Mutating a minibinder against a Methanocella DGC domain protein

The starting design was an 84-residue minibinder that sat against a DGC domain protein from Methanocella, mainly through its first and fourth helices. All structures and binding effects described here were predicted by computation, and none was measured.

Target sequence: MGTNSSDGTIALLTCSSPSNAGRIAIRAAVTLLQFNPGRMEWAQLKQPIEDIEEVARSADKILIIDGCPTCCVEKKLGEMGMKADGHVIVTDLLGITKSMADIKGEEVRKVIEAIDRL

Starting binder: SKLARLRRVVESAEKEEHVKSDPRLREAVEQAKKVIESKGESFNDVEYSTLDYLLQRLLVEPDPAVQQEVADKIIALVERLAAQ

A model of the two together, with the target as the first chain:
């Protein structure tokens, strides 16, 4: 797999938006954490910058789940002088519009699958 | 540090209106605060990671039913850690 690190920690960085795209990103991150205990850490944009930076700098691999093409998480990481090893934009991946609509399990699954391929 | 990060996320959750207005969510956060201080540096990676993502989930969760489920999971974890 492209993420084959036998002793590495993966940082999952997400937005915190209440939109469908943001909720999909957060649900995907939580699911990935549940399936990878002790191997992944999560930071989201609502957290203080020092927490986001600590998670990002301590990881061997940084994966971003941005809700929309504004790419707020990618921009925040760039302000810290870092870049992600993989990046998913929910609205682009799924071909959906950012809204307050309910989210579907298949949407979350597709984001998880996209992260897994990185 | 991981301990400092847990302290910050629990403090952030404590300040949220959805937490302050719900006795079960307040209880979960209060118990998490206590176990964070009593365990200190003794958290293993799995314990830390689990408590961290549950608190982060509670911080931003908009659905009251899911908030209750997350709070229940936090309390169950904290009770298990306190029994060690």
């Amino acid at each position: 797999m492209g993420t084959n690190s036998s002793d590495g920690t993966i940082a999952l960085l997400t937005c915190s938006s209440p939109s469908n795209a943001g909720r999909i990103a957060i649900r995907a991150a939580v699911t990935l954490l549940q399936f990878n205990p002790g191997r992944m850490e999560w930071a989201q944009l609502k957290q203080p910058i020092e927490d986001i930076e600590e998670v990002a700098r301590s990881a061997d691999k940084i994966l971003i789940i941005d809700g929309c093409p504004t790419c707020c998480v990618e921009k925040k990481l760039g302000e810290m002088g870092m870049k992600a090893d993989g990046h998913v934009i929910v609205t682009d991946l799924l071909g959906i519009t950012k809204s307050m609509a309910d989210i579907k399990g298949e949407e979350v699954r597709k984001v998880i699958e996209a992260i897994d391929r990185l | 540090s991981k301990l400092a990060r847990l302290r910050r996320v629990v403090e952030s959750a404590e300040k949220e209106e959805h937490v302050k207005s719900d006795p079960r969510l307040r209880e979960a956060v209060e118990q998490a605060k206590k176990v964070i201080e009593s365990k200190g540096e003794s958290f293993n990676d799995v314990e830390y990671s689990t408590l961290d993502y549950l608190l982060q989930r509670l911080l931003v969760e908009p659905d009251p039913a899911v908030q209750q489920e997350v709070a229940d999971k936090i309390i169950a974890l904290v009770e298990r850690l306190a029994a060690q």

On helix 1, binder R5 formed a salt bridge with target E41, and binder R8 did so with target D51 and E54. On helix 4, Y53 lay against target V30, L33, Q34 and W42, while Q56 hydrogen-bonded to the target strand carrying W42 and Q44. Binder E16, L59 and V60 gathered around target K46. Mutations below always refer to the binder.

1. Q56→M was predicted to impair binding severely relative to the start. Glutamine had hydrogen-bonded to target Q44 and the W42 backbone, and the mutant had no reliable placement. Methionine has a similar reach but no amide, so those bonds probably mattered.

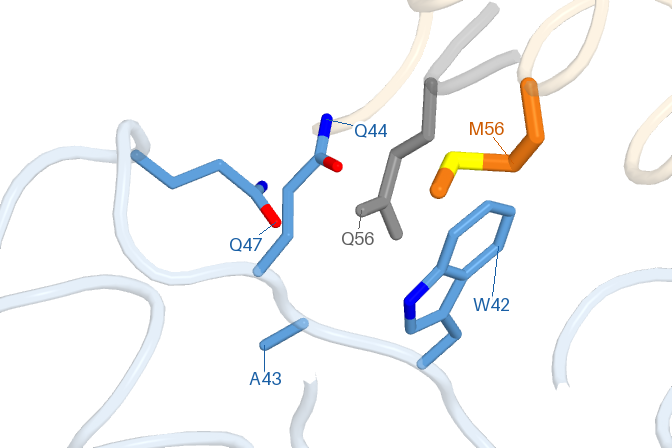
Q56→M beside target W42, A43, Q44 and Q47, with the old side chain gray, the new one orange and target residues blue. The close-ups each come from a single predicted structure, whose polar contacts are dashed; some don't hold up in repeat predictions, and the text doesn't count them.

2. With Y48→W/Q56→D/L59→E, predicted binding fell far below the start, and no convincing complex emerged. Binder Y48 had only grazed target E41, and L59 had leaned on target K46. Aspartate is shorter than glutamine and cannot donate its hydrogen bonds, a plausible cause, though not an isolated one.

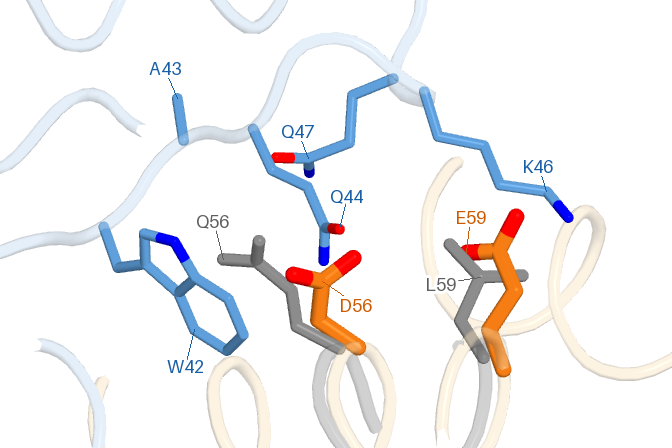
Q56→D and L59→E laid onto the earlier pose, near target W42, Q44, K46 and Q47.

3. R8→T/L59→F was also predicted to impair binding greatly, leaving the binder's position uncertain. Threonine could not replace the arginine's salt bridges to target D51 and E54, and phenylalanine may have been too bulky against target K46.

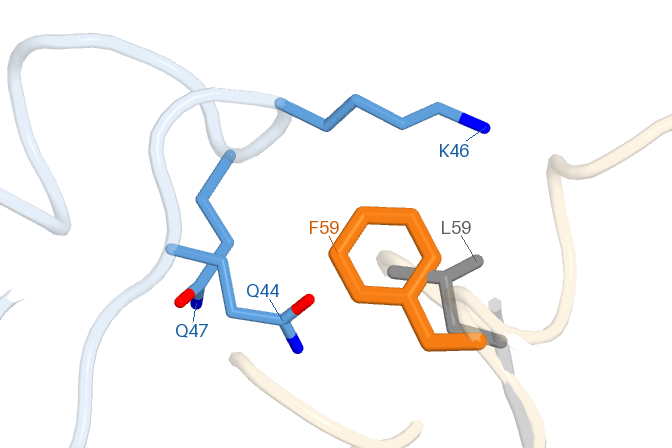
L59→F near target Q44, K46 and Q47.

4. D45→A was predicted to improve binding greatly and became the running best. Both side chains only brushed target G38, but binder S49 gained a hydrogen bond to that glycine's backbone, while binder R8 lost its bridge to target E54. Removing a charge may have let the loop settle against helix 4, although the contacts hardly explain so large a gain.

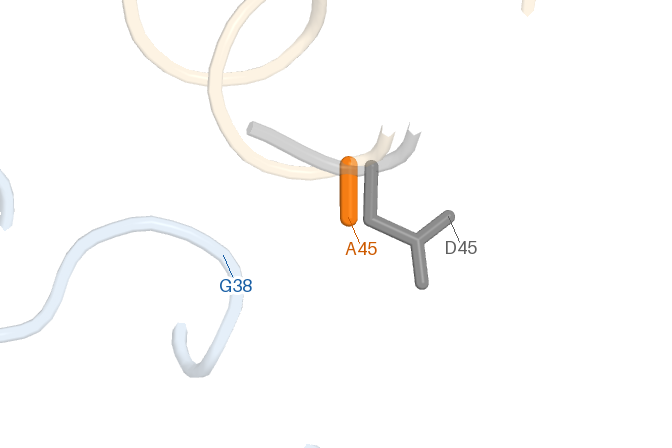
D45→A next to target G38.

5. S1→A/E16→L/S49→K brought a steep predicted loss against the running best, with no dependable binding mode. The original residues had all made polar contacts: S1 through a backbone hydrogen bond with target E54, E16 with target K46, and S49 with the target G38 backbone. Leucine cannot form a salt bridge, and lysine may have crowded the loop.

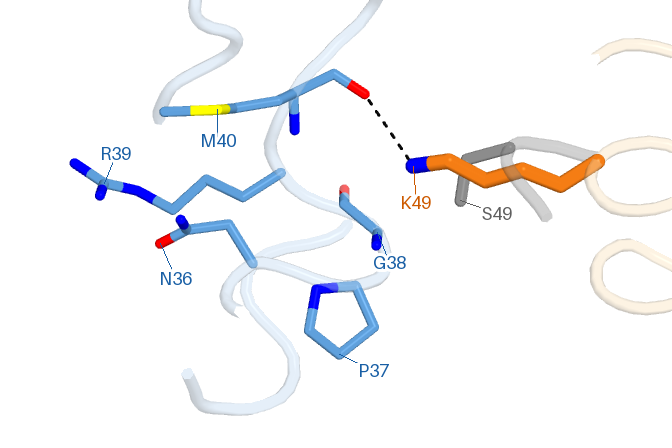
S49→K beside target N36, P37, G38, R39 and M40.

6. V9→T/S12→L/Y53→M was predicted to improve binding, and all three mutations were carried forward. Positions 9 and 12 had made no lasting target contact; now threonine hydrogen-bonded to target Q47 and leucine rested against it. Methionine covered the same largely hydrophobic patch as tyrosine, target V30, L33, Q34 and W42, while binder V60 lost touch with target K46. Engaging Q47 may explain the gain, but no mutation was tested alone.

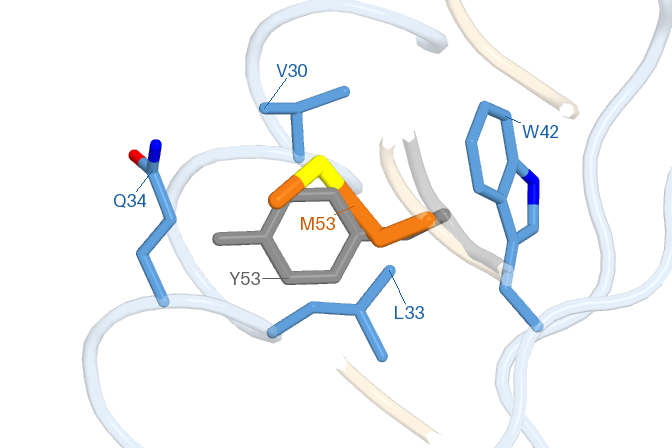
Y53→M against target V30, L33, Q34 and W42.

7. V46→L left predicted binding essentially unchanged and was not kept. Valine had sat against target P37, whereas leucine scarcely reached it, and binder S49 lost its bond to target G38. Added packing of binder L12 on target P48 and binder V60 on target K46 may have compensated.

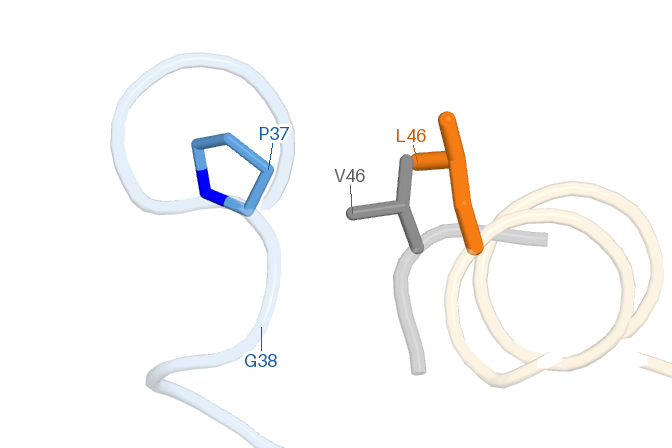
V46→L near target P37 and G38.

8. For S1→A/R8→E/R57→M, the prediction was a severe impairment, without a trustworthy pose. Methionine removed a positive charge from beside target R27, seemingly a benefit. However, glutamate put an acid where binder R8 had paired with target D51, and repulsion there could have dominated.

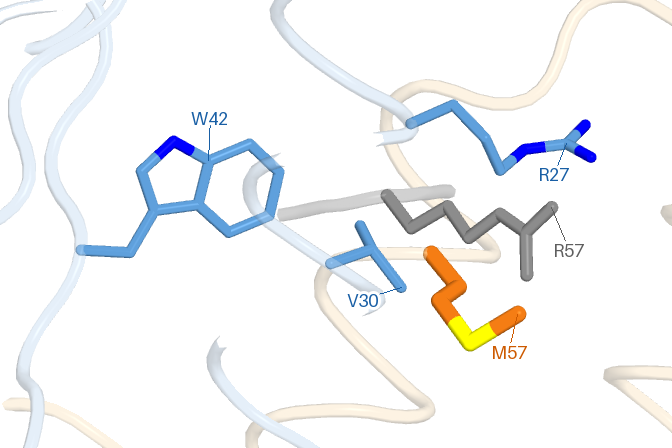
R57→M near target R27, V30 and W42.

9. R5→M/R57→I was predicted to impair binding. Methionine kept the arginine's packing on target D51, E54 and V55 but gave up its salt bridges to target E41 and E54, suggesting that the charge mattered. Isoleucine still touched target V30 and added W42, yet binder V46 and S49 lost their hold on the target's P37–G38 loop.

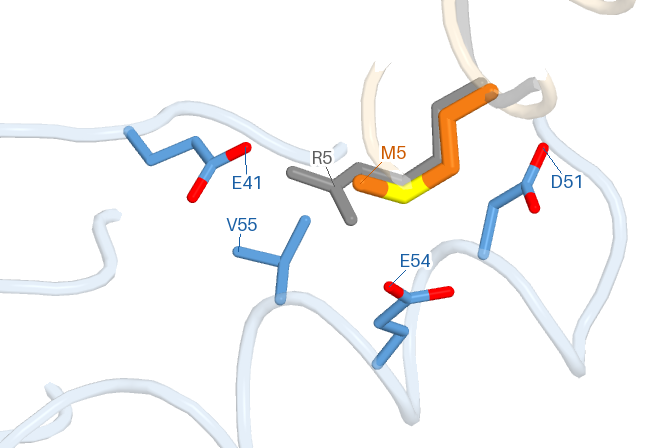
R5→M among target E41, D51, E54 and V55.

10. A45→D/R57→G sharply impaired predicted binding, and the binder could not be placed with confidence. Restoring aspartate near target G38 undid the gainful mutation of design 4. Glycine also removed the side chain touching target V30 and may have loosened helix 4.

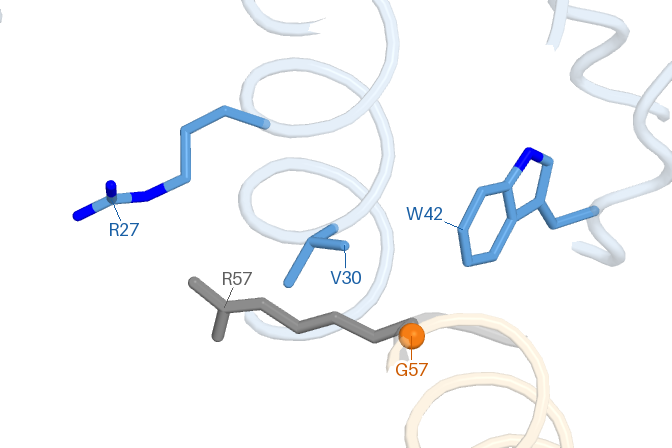
R57→G laid onto the earlier pose, near target R27, V30 and W42.

11. A large loss of binding was predicted for S1→L/R5→D/L59→Q, which gave no credible complex. Aspartate would face target E41 and E54, the acids that binder R5 had bridged, making repulsion a likely contributor. The mutations also altered the binder's N-terminus beside target E54 and put a polar group where leucine had met target K46.

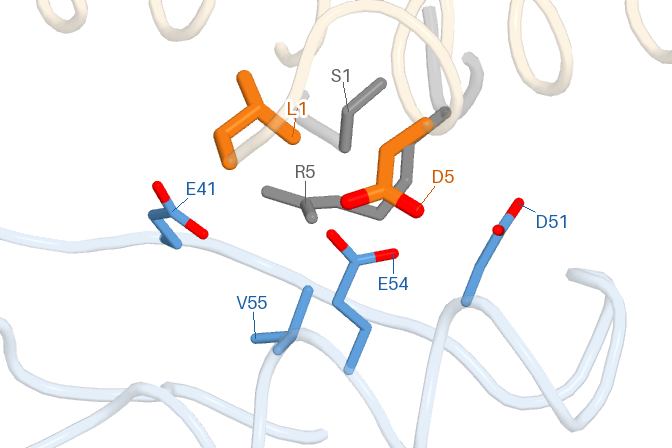
R5→D and S1→L laid onto the earlier pose, near target E41, D51, E54 and V55.

12. K2→N/L12→Y was predicted to impair binding. Tyrosine kept leucine's contact with target Q47, reached P48 and hydrogen-bonded to D51. But asparagine dropped the salt bridge that binder K2 had formed with target E41, and binder S1 and R5 lost their bonds to target E54, which binder R8 picked up. The larger ring may have shifted helix 1.

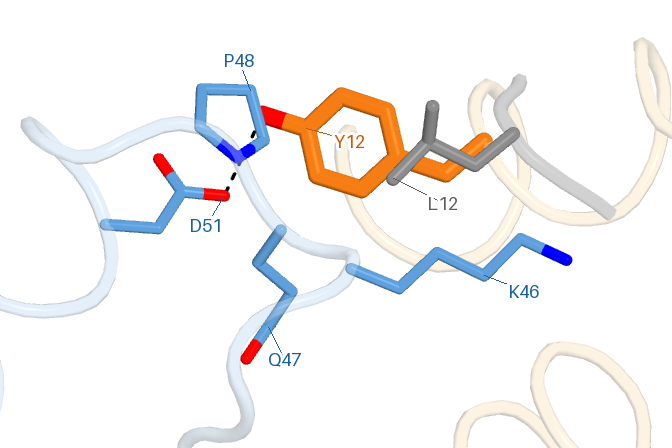
L12→Y beside target K46, Q47, P48 and D51.

13. K2→R/R8→Y came out far weaker than the running best in predicted binding, with its placement unresolved. Arginine preserved the charge that had paired with target E41, so suspicion falls more on tyrosine, which could not form a salt bridge with target D51.

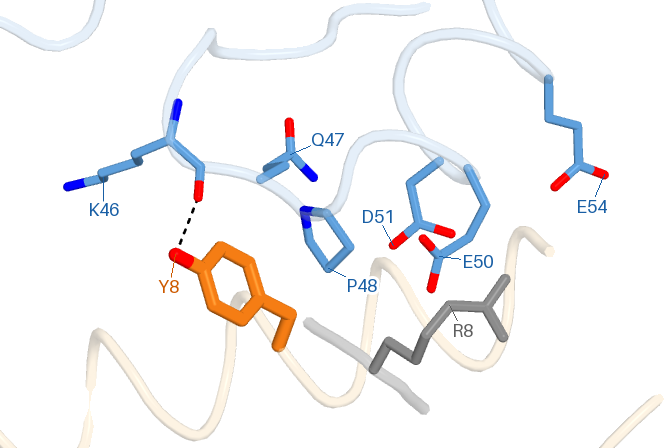
R8→Y near target P48, E50, D51 and E54.

14. D52→S/R57→H was predicted to improve binding and became the running best. Aspartate had just skimmed target W42, and serine made no persistent contact. Histidine, usually neutral, retained the packing on target V30 without arginine's like charge beside target R27. Binder Y48 now packed against and hydrogen-bonded to target E41, which lost its bridge to binder K2, and binder Q56 gave up its backbone bond to target Q44. Relieved repulsion is plausible, but either mutation could be responsible.

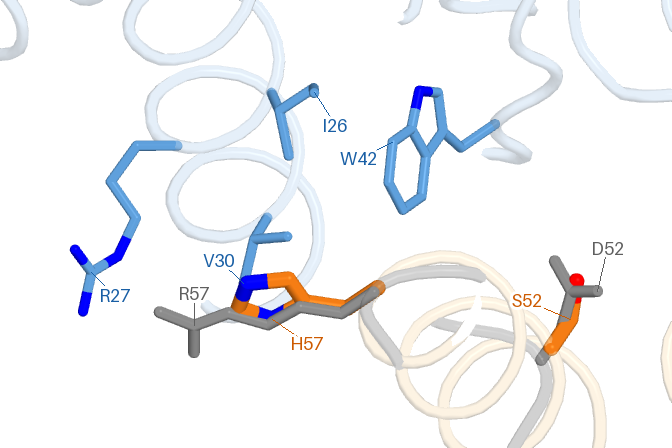
R57→H and D52→S near target I26, R27, V30 and W42.

15. R8→K/Q56→M was predicted to impair binding severely. Lysine formed salt bridges with target E50 and D51, though without arginine's packing on D51. Methionine lay along target W42, A43, Q44 and Q47 but lacked glutamine's hydrogen bonds, and binder T9 and S49 lost theirs too. Together with design 1, this suggests that packing cannot replace the amide.

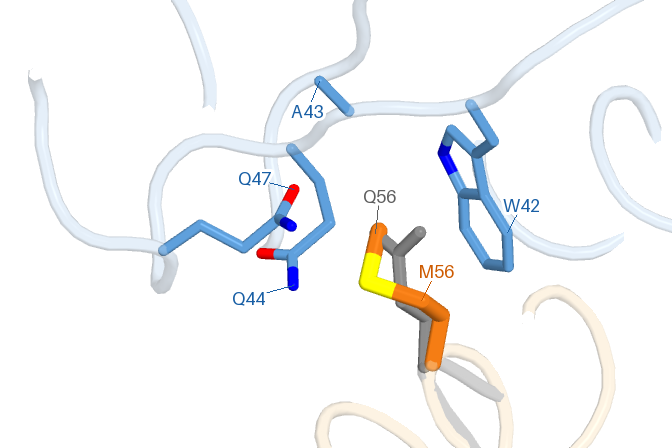
Q56→M along target W42, A43, Q44 and Q47.

16. Predicted binding declined with R8→Y/V46→I. Isoleucine stayed against target P37 as valine had, while tyrosine traded the salt bridge to target D51 for packing on target P48. Binder V60 also slipped off target S16 and K46. The missing charge seems the likelier cause.

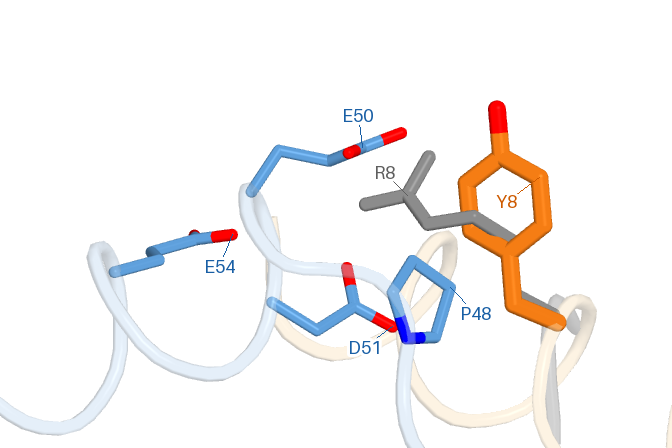
R8→Y beside target P48, E50, D51 and E54.

17. H57→E made no appreciable difference to predicted binding, so histidine stayed. Glutamate still touched target V30, and both it and binder E61 formed salt bridges with target R27. Meanwhile binder M53 lost contact with target W42, and binder V60 with target S16 and K46, perhaps cancelling the benefit.

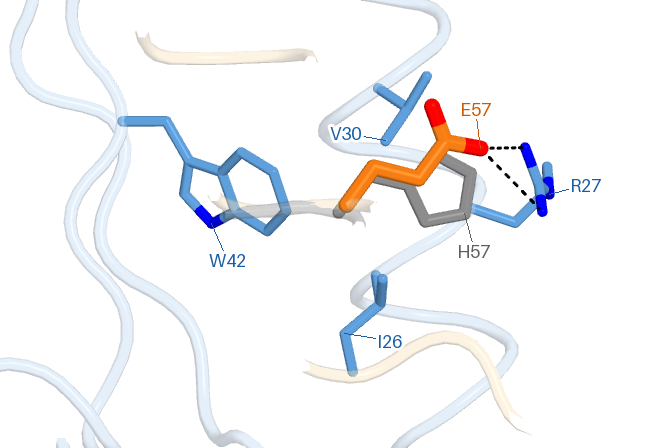
H57→E near target I26, R27, V30 and W42.

The best overall was design 14, which carried V9→T/S12→L/D45→A/D52→S/Y53→M/R57→H. It had a confidently modelled interface and was predicted to bind far better than the start.

Final binder: SKLARLRRTVELAEKEEHVKSDPRLREAVEQAKKVIESKGESFNAVEYSTLSMLLQHLLVEPDPAVQQEVADKIIALVERLAAQ

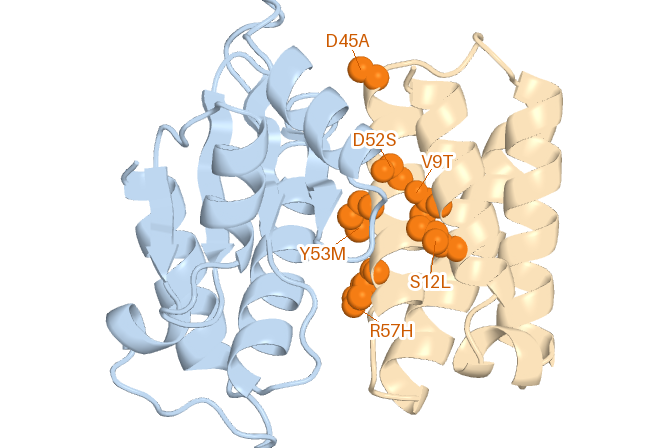
The final complex, with the target pale blue, the binder pale orange and side chains that differ from the start as orange spheres.

For this target, the predictions favor glutamine at binder position 56, hydrogen-bonding to the target's W42–Q44 strand, and arginines at 5 and 8 facing target E41, D51 and E54. Every design that replaced one of these fared worse, although the arginines were only changed alongside other residues. Near the target's P37–G38 loop, the predictions strongly favor alanine over aspartate at binder position 45, with serine at 49 bonding to the backbone and a modest hydrophobic residue at 46.

With less certainty, they favor binder T9 and L12 against target Q47, methionine at 53 on the target's V30/L33/W42 patch, and binder E16, L59 and V60 around target K46. Beside target R27, histidine and glutamate served about equally at binder position 57, with serine at 52. The features to avoid appear to be acids at binder positions 5, 8 and 45, positive charge at 57, and extra packing bought at the cost of polar contacts.